The target is a eukaryotic thioredoxin-dependent peroxiredoxin, a member of an enzyme family that reduces peroxides.

Target sequence: MPHNLLNKPAPADVVLQNQNGEEVNLSSFIGSRPTIVFFYPKDETSGCTKEVCSFRDSYSVFSDAGAVVVGISADPIDSHKRFSDTNRLNFPLLSDADGVARKAFQVSKSLFGMIAGRVTYLIDREGIIRQVFNSQTDIEGHVKKSLAFVAEQCETE

The site on the target centres on a loop running from Ser110 to Ile115, which includes the hydrophobic side chains of Leu111, Phe112, Met114 and Ile115. Nearby are Pro41, Lys42, Thr45, Gln136 and Thr137 in other loops, and Ser46, Gly47 and Ile139 in helices. The binder is a helical miniprotein of 67 residues that meets this surface with its first, second and fourth helices.

Starting binder sequence: DELEEVIAQFYNLEWLRLALRIERILVEAGSEEAARERARELLERNPNLQRAFEVLARRWREAARRQ

Backbone model:
């Protein structure tokens, strides 16, 4: 079954803190810029490290397309800071300790709820979710889908 | 404690792939007995996966009760 939010407005009324303790309101970019929101299970694990480094390595493509990339997990901001510094990340990691963003985006969990989901939401300039990519193991797929998406967004402008 | 050790293994991608395979077997088999039979060879070849199976089966039963 398709995700409930596919082709619907993304939840934009969400405020989270980034790794530097600064508040980030998703409405500041959702609805005005192509936006990639990727949820990942846990800082400093091998799959999540591969995922953030892949987004980092492709960041100039997203930036040149005018797109916003944000990563979200339940980890606290000090964990995000270490994770970001260690991997030299150039995009924000947002702390969803209370699960507000994951609830709003209806992020599915894996293994009967034992681990958090790995789900990427591809949101167009008007704030509509156009793709939801859900895979715990296809780490590179999250970045590849995002790159294809921003290329498509440029073609339709 | 023991549950946390099993969950920690799921952050290893190769273990995660096997755990997801067990999850699918539990869902498709519809009973723990049938799932164990379907997974028999997998578990015999991967003895360390036995604890993961028991944890997943328990969570599957809990999820089934909520439905």
């Amino acid at each position: 079954m398709p995700h409930n939010l596919l082709n619907k407005p993304a939840p934009a009324d969400v405020v989270l803190q980034n790794q530097n303790g600064e508040e980030v309101n998703l409405s500041s970019f959702i609805g005005s810029r192509p936006t990639i929101v990727f949820f990942y299970p846990k800082d400093e694990t091998s799959g999540c490290t591969k995922e953030v480094c892949s987004f980092r390595d492709s960041y100039s493509v997203f930036s040149d397309a005018g797109a916003v990339v944000v990563g979200i997990s339940a980890d606290p901001i000090d964990s995000h800071k270490r994770f970001s510094d260690t991997n030299r990340l150039n995009f924000p990691l947002l702390s969803d300790a209370d699960g507000v963003a994951r609830k709003a985006f209806q992020v599915s969990k894996s293994l009967f709820g034992m681990i958090a989901g790995r789900v990427t939401y591809l949101i167009d300039r008007e704030g509509i979710i156009r793709q939801v990519f859900n895979s715990q193991t296809d780490i590179e797929g999250h970045v590849k889908k995002s790159l294809a998406f921003v290329a498509e967004q440029c073609e339709t402008e | 404690d023991e549950l946390e050790e099993v969950i920690a293994q799921f952050y290893n991608l190769e273990w995660l792939r096997l755990a997801l395979r067990i999850e699918r077997i539990l869902v498709e088999a519809g009973s723990e007995e049938a799932a164990r039979e379907r997974a028999r060879e997998l578990l015999e070849r991967n003895p360390n996966l036995q604890r993961a199976f028991e944890v997943l089966a328990r969570r599957w039963r809990e999820a089934a009760r909520r439905q």

All the structures and effects described here are predictions from models, and none has been checked by experiment. Each mutant is built on the running best, initially the starting design, and compared with it.

The first mutant has aspartate in place of Leu56 and isoleucine in place of Trp60, both in the binder's fourth helix. Predicted binding is greatly reduced. In the starting design, Leu56 lies against target Leu111, Phe112 and Met114, and Trp60 also rests on Phe112. The mutant cannot be placed reliably on the target, so its contacts are unknown. A charge in a hydrophobic pocket and the loss of a broad aromatic surface could each be costly, and their effects cannot be separated here.

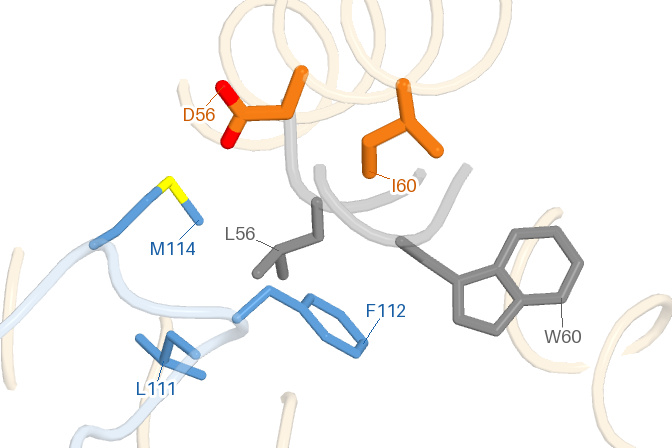
Aspartate at 56 and isoleucine at 60, laid onto the earlier design's pose near target Leu111, Phe112 and Met114, with old side chains gray, new ones orange and target residues blue. These views use one predicted model apiece and draw its polar contacts as dashes; the text counts only contacts that most of the models share.

With isoleucine in place of Phe10, in the first helix, the modelled interaction gets weaker. The phenylalanine spans target Leu111, Met114 and Ile115, whereas isoleucine reaches only Leu111. Binder Ile7 also loses touch with target Met114, and binder Leu13 with target Ile139. Hydrophobicity alone seems insufficient here, probably because it takes the reach of a ring to bridge the loop.

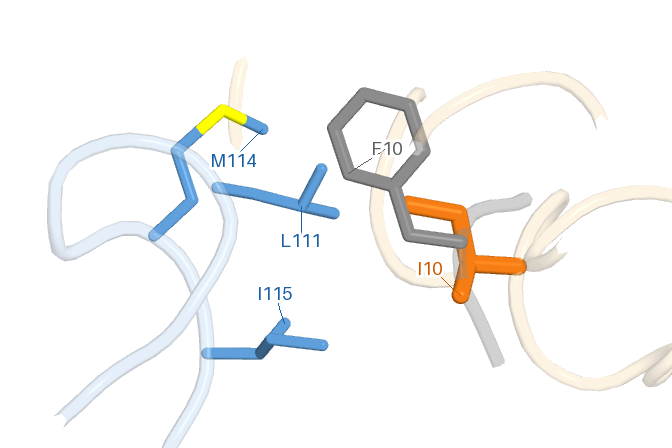
Isoleucine in place of Phe10, with target Leu111, Met114 and Ile115.

Glutamate in place of Leu13, in the second helix, leaves predicted binding unchanged. The leucine touches target Gly47 and Ile139. Glutamate keeps Gly47, gives up Ile139 and forms a salt bridge with target Lys50. Elsewhere, binder Glu23 gains a hydrogen bond to the backbone of target Phe112, while binder Leu16 slips off target Gln136 and Thr137. The polar gains may simply offset the lost packing, and the starting design remains the running best.

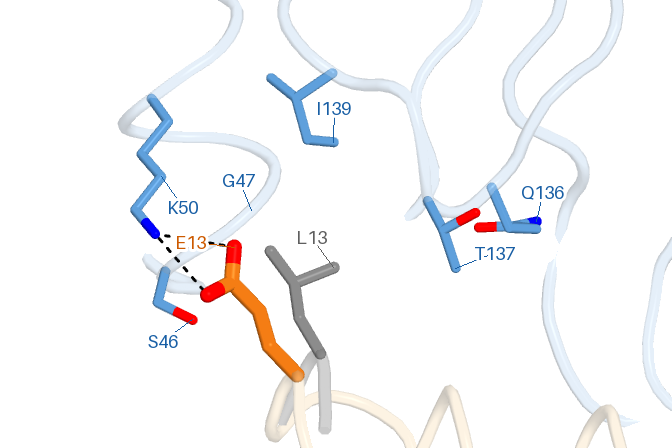
Glutamate in place of Leu13, with nearby target residues including Gly47, Lys50 and Ile139.

For isoleucine in place of Leu20, further along the same helix, the predicted effect is neutral. Both isomers sit against target Leu111, and isoleucine also reaches Gln136. The backbone of binder Leu13 picks up a hydrogen bond to target Ser46, but binder Leu16 loses target Thr137. A hydrophobic group of similar size apparently serves equally well, and the leucine stays.

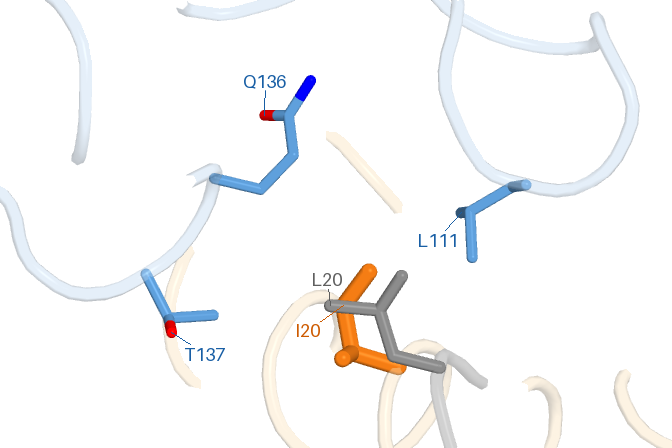
Isoleucine in place of Leu20, with target Leu111, Gln136 and Thr137.

Next come phenylalanine in place of Leu16 and valine in place of Leu26, both in the second helix. The modelled interaction gets much weaker. Leu16 normally fits among target Leu111, Gln136 and Thr137, and Leu26 borders Phe112. No dependable binding arrangement emerges for the mutant. The ring may be too bulky for the space at 16, or valine too short at 26, but neither explanation can be singled out.

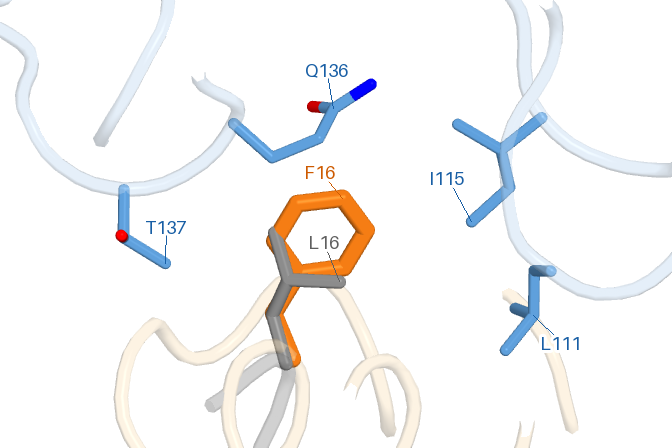
Phenylalanine in place of Leu16, with target Leu111, Ile115, Gln136 and Thr137.

Asparagine in place of Leu16, this time as a lone mutation, has a strongly negative predicted effect. Where leucine nestles against target Leu111, Gln136 and Thr137, asparagine only grazes those residues and Ile115. A new hydrogen bond from binder Glu23 to the backbone of target Phe112 does not make up for it. The two side chains are similar in size, which suggests that this spot needs a nonpolar surface as well as a good fit.

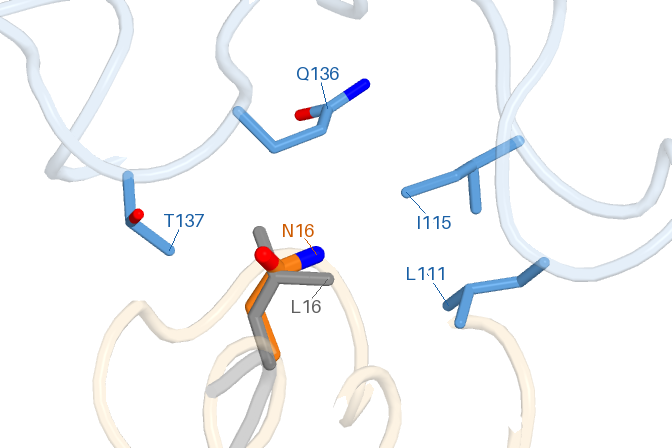
Asparagine in place of Leu16, with target Leu111, Ile115, Gln136 and Thr137.

When the binder carries asparagine in place of Ile7 and alanine in place of Leu20, predicted binding is sharply reduced. Asparagine still touches target Met114, as isoleucine does, but offers it a polar amide. Alanine hardly reaches target Leu111, and binder Leu56 loses its contact with Met114. Both mutations strip hydrophobic surface from around the loop, so either or both could be responsible.

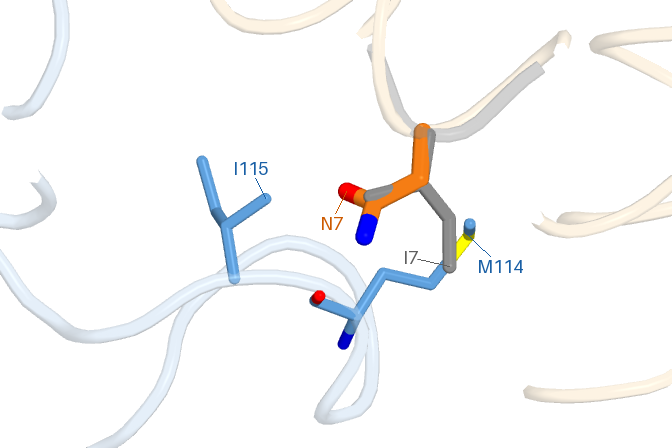
Asparagine in place of Ile7, with target Met114 and Ile115.

The next mutant combines methionine in place of Glu23 with isoleucine in place of Leu56, and the predicted effect is negative. Glu23, in the second helix, lies against target Leu111 and Phe112 and hydrogen-bonds to the backbone of Leu111. Methionine keeps the packing but cannot replace that bond. Isoleucine at 56 holds Phe112 and Met114 but misses Leu111, and binder Leu26 comes away from Phe112. Binder Leu13 gains contacts with target Ser46 and Thr137 as Leu16 loses Thr137. Each mutation loosens the hold on Leu111, which plausibly explains the result.

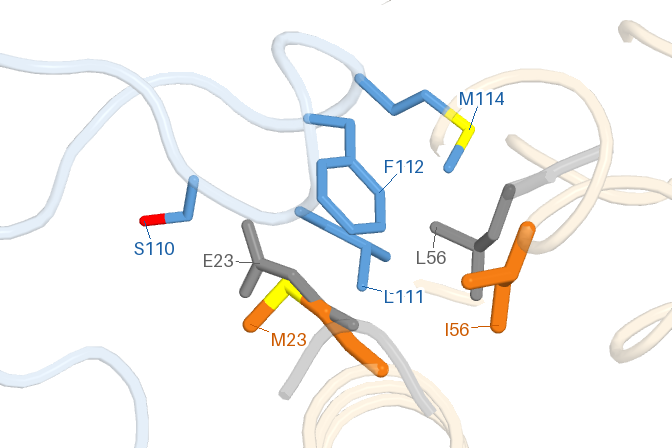
Methionine in place of Glu23 and isoleucine in place of Leu56, with target Ser110, Leu111, Phe112 and Met114.

With only isoleucine in place of Glu23, the modelled interaction gets far weaker. The new side chain still touches target Leu111 and Phe112, but the backbone hydrogen bond is gone again. Binder Leu26, Val27 and Leu56 all lose Phe112, and new contacts from binder Ala63 and Leu13 do not compensate. Glutamate probably pins the target loop in position, and a side chain that branches close to the helix may further disturb the seating of Phe112.

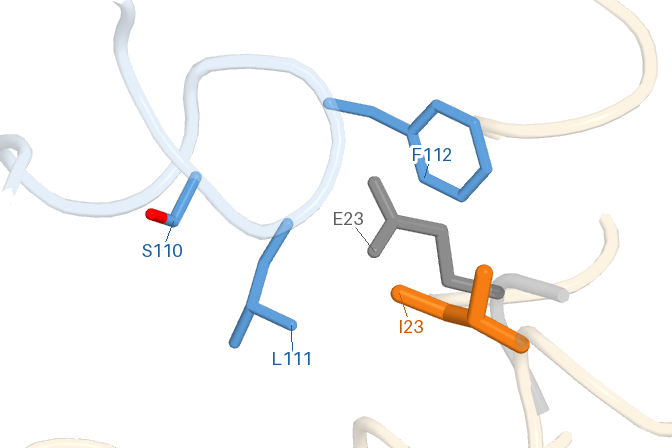
Isoleucine in place of Glu23, with target Ser110, Leu111 and Phe112.

Phenylalanine in place of Leu13, together with serine in place of Ala19, leaves predicted binding about the same. The ring keeps target Ile139 and trades Gly47 for Thr137, while serine touches target Leu111 as alanine does. Binder Glu23 gains the hydrogen bond to the backbone of target Phe112, but binder Ile7 loses Met114 and Leu16 loses Gln136 and Thr137. Position 13 appears to accept quite different side chains. Neither mutation is kept.

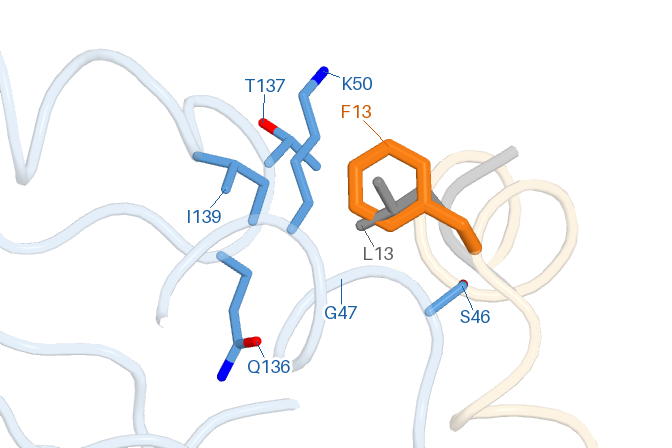
Phenylalanine in place of Leu13, with nearby target residues including Gly47, Thr137 and Ile139.

A mutant with glutamate in place of Leu3 and leucine in place of Val27 shows improved predicted binding. Position 3, in the first helix, only brushes target Met114 with either side chain. Position 27, in the second, touches target Phe112 before and after. The longer leucine may fit that ring more snugly, and glutamate may suit a largely exposed spot near the start of a helix, but the unchanged contacts do not reveal which matters. This mutant becomes the running best, and both mutations carry forward.

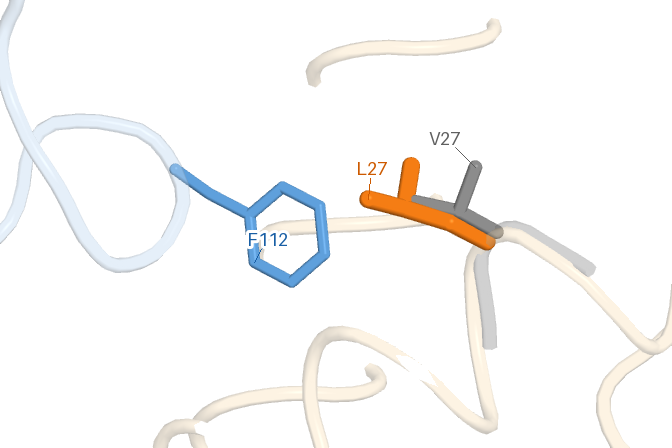
Leucine in place of Val27, with target Phe112.

Alanine in place of Glu4 makes no appreciable difference to the modelled interaction. Neither side chain has a lasting contact with the target from this first-helix position, and both are comfortable in a helix. The glutamate is retained.

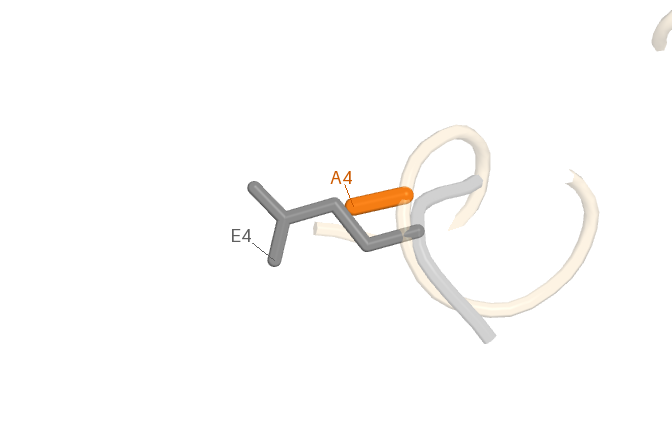
Alanine in place of Glu4, with no target residue close enough to be drawn.

With serine in place of Phe10 and tyrosine in place of Leu26, predicted binding is reduced. Serine keeps only target Ile115, giving up Leu111 and Met114, while tyrosine touches Phe112 as leucine does. Binder Glu3 and Val6 now meet target Met114 and Leu16 settles against Leu111, but Ile7 loses Met114 and Tyr11 loses Ile115. The result agrees with the earlier cost of removing the ring at 10, although the tyrosine may also contribute.

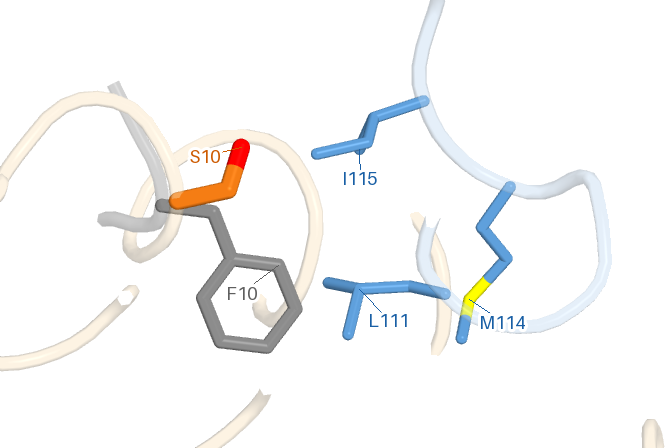
Serine in place of Phe10, with target Leu111, Met114 and Ile115.

Glutamate in place of Leu13 returns, now paired with tyrosine in place of Trp60. The modelled interaction gets weaker. Glutamate again forms a salt bridge with target Lys50, this time leaving both Gly47 and Ile139. Tyrosine stays on target Phe112 but presents a smaller, more polar surface than tryptophan. Since the glutamate alone was neutral, suspicion falls on position 60, though that earlier comparison used a slightly different binder.

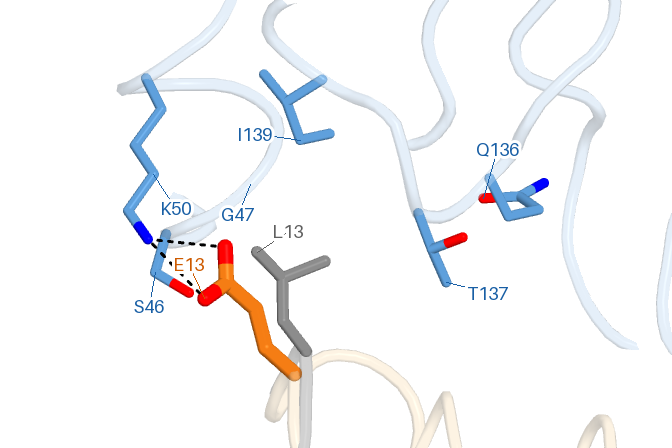
Glutamate in place of Leu13, with nearby target residues including Gly47, Lys50 and Ile139.

The predicted effect of phenylalanine in place of Tyr11, along with tyrosine in place of Ala19, is negative. In the running best, Tyr11 reaches from the first helix to target Lys42, Thr45 and Ile115. Without the hydroxyl, the ring keeps Lys42 and Thr45 but loses Ile115. Tyrosine at 19 still touches target Leu111, with far more bulk than alanine. The lost contact, crowding near Leu111 or both could account for the decline.

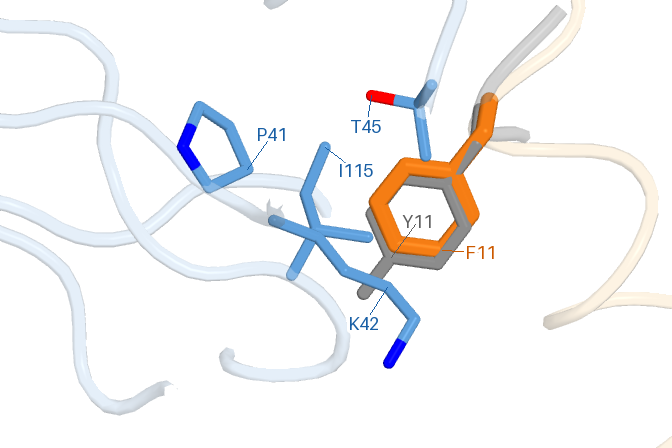
Phenylalanine in place of Tyr11, with target Pro41, Lys42, Thr45 and Ile115.

Glycine in place of Ala19 makes the modelled interaction stronger. Alanine rests against target Leu111, whereas glycine scarcely meets it. However, binder Leu16 now sits firmly on Leu111, and binder Val6 gains a contact with target Met114. Glycine usually costs helix stability, but here removing the methyl group may let the loop settle closer to the surrounding side chains. The mutation is kept in the new running best.

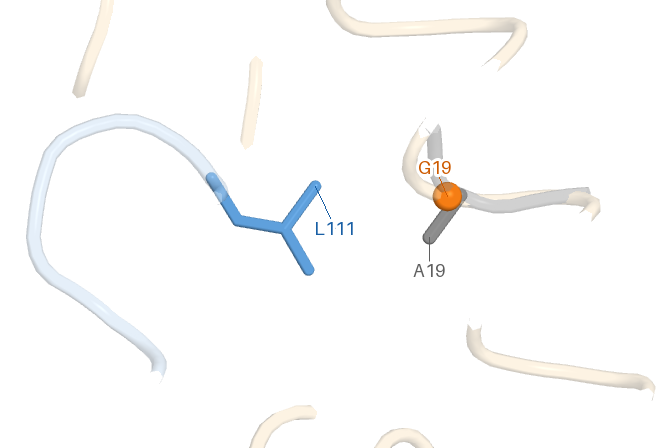
Glycine in place of Ala19, with target Leu111.

With glutamate in place of Arg17, in the second helix, predicted binding is essentially unchanged. Both side chains lie against target Thr137. The indifference to a charge reversal suggests that the contact relies on the carbon portion of the side chain. Arginine stays.

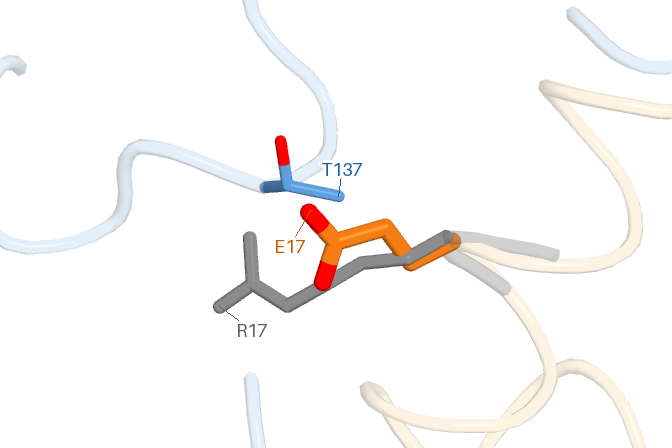
Glutamate in place of Arg17, with target Thr137.

Tyrosine in place of Leu43, in the third helix, has a negative predicted effect. Neither residue makes a persistent contact with the target, so the interface offers no explanation. The larger ring might disturb the binder's own fold.

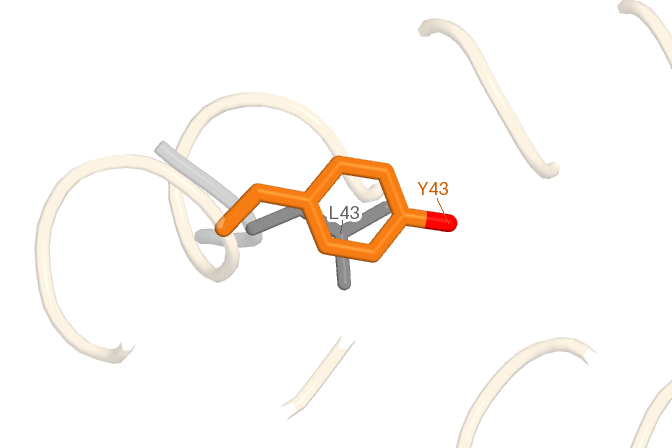
Tyrosine in place of Leu43, with no target residue close enough to be drawn.

The best design overall therefore has glutamate in place of Leu3, glycine in place of Ala19 and leucine in place of Val27. Its predicted binding is greatly improved over the starting design, and its interface is modelled with confidence. In that model, binder Arg59 also hydrogen-bonds to the backbone of target Phe112.

Final binder sequence: DEEEEVIAQFYNLEWLRLGLRIERILLEAGSEEAARERARELLERNPNLQRAFEVLARRWREAARRQ

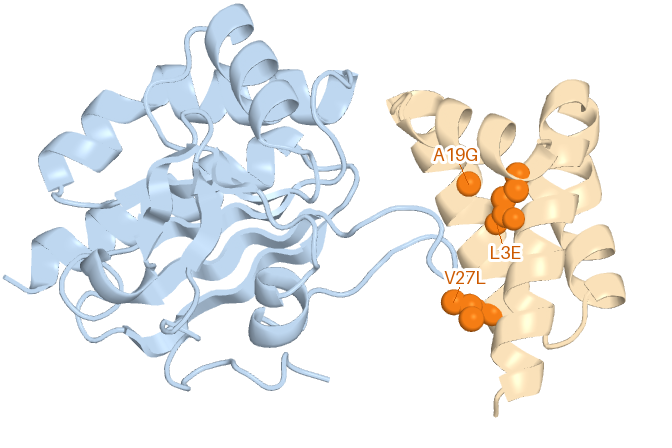
The whole final complex, with the target pale blue, the binder pale orange and the side chains that differ from the start as orange spheres.

For this target, the predictions favor a close-fitting hydrophobic cradle around the loop bearing Leu111, Phe112, Met114 and Ile115. The clearest preferences in the binder are for phenylalanine at 10 to span the loop, leucine at 16 beside Leu111, and glutamate at 23 to hydrogen-bond to the loop's backbone. Glycine is favored at 19, apparently to leave room, and leucine or isoleucine serves at 20. Evidence from paired mutations supports keeping Ile7 against Met114, Tyr11 against Lys42, Thr45 and Ile115, and Leu26, Leu27, Leu56 and Trp60 around Phe112, with Glu3 at the margin. Positions 4, 13 and 17 look more tolerant, and a salt bridge to target Lys50 brings no net predicted gain. The models argue against shrinking the cradle's large side chains or making them polar, against trading Glu23 for a hydrophobic residue, and against assuming that a position away from the interface, such as 43, is free to change.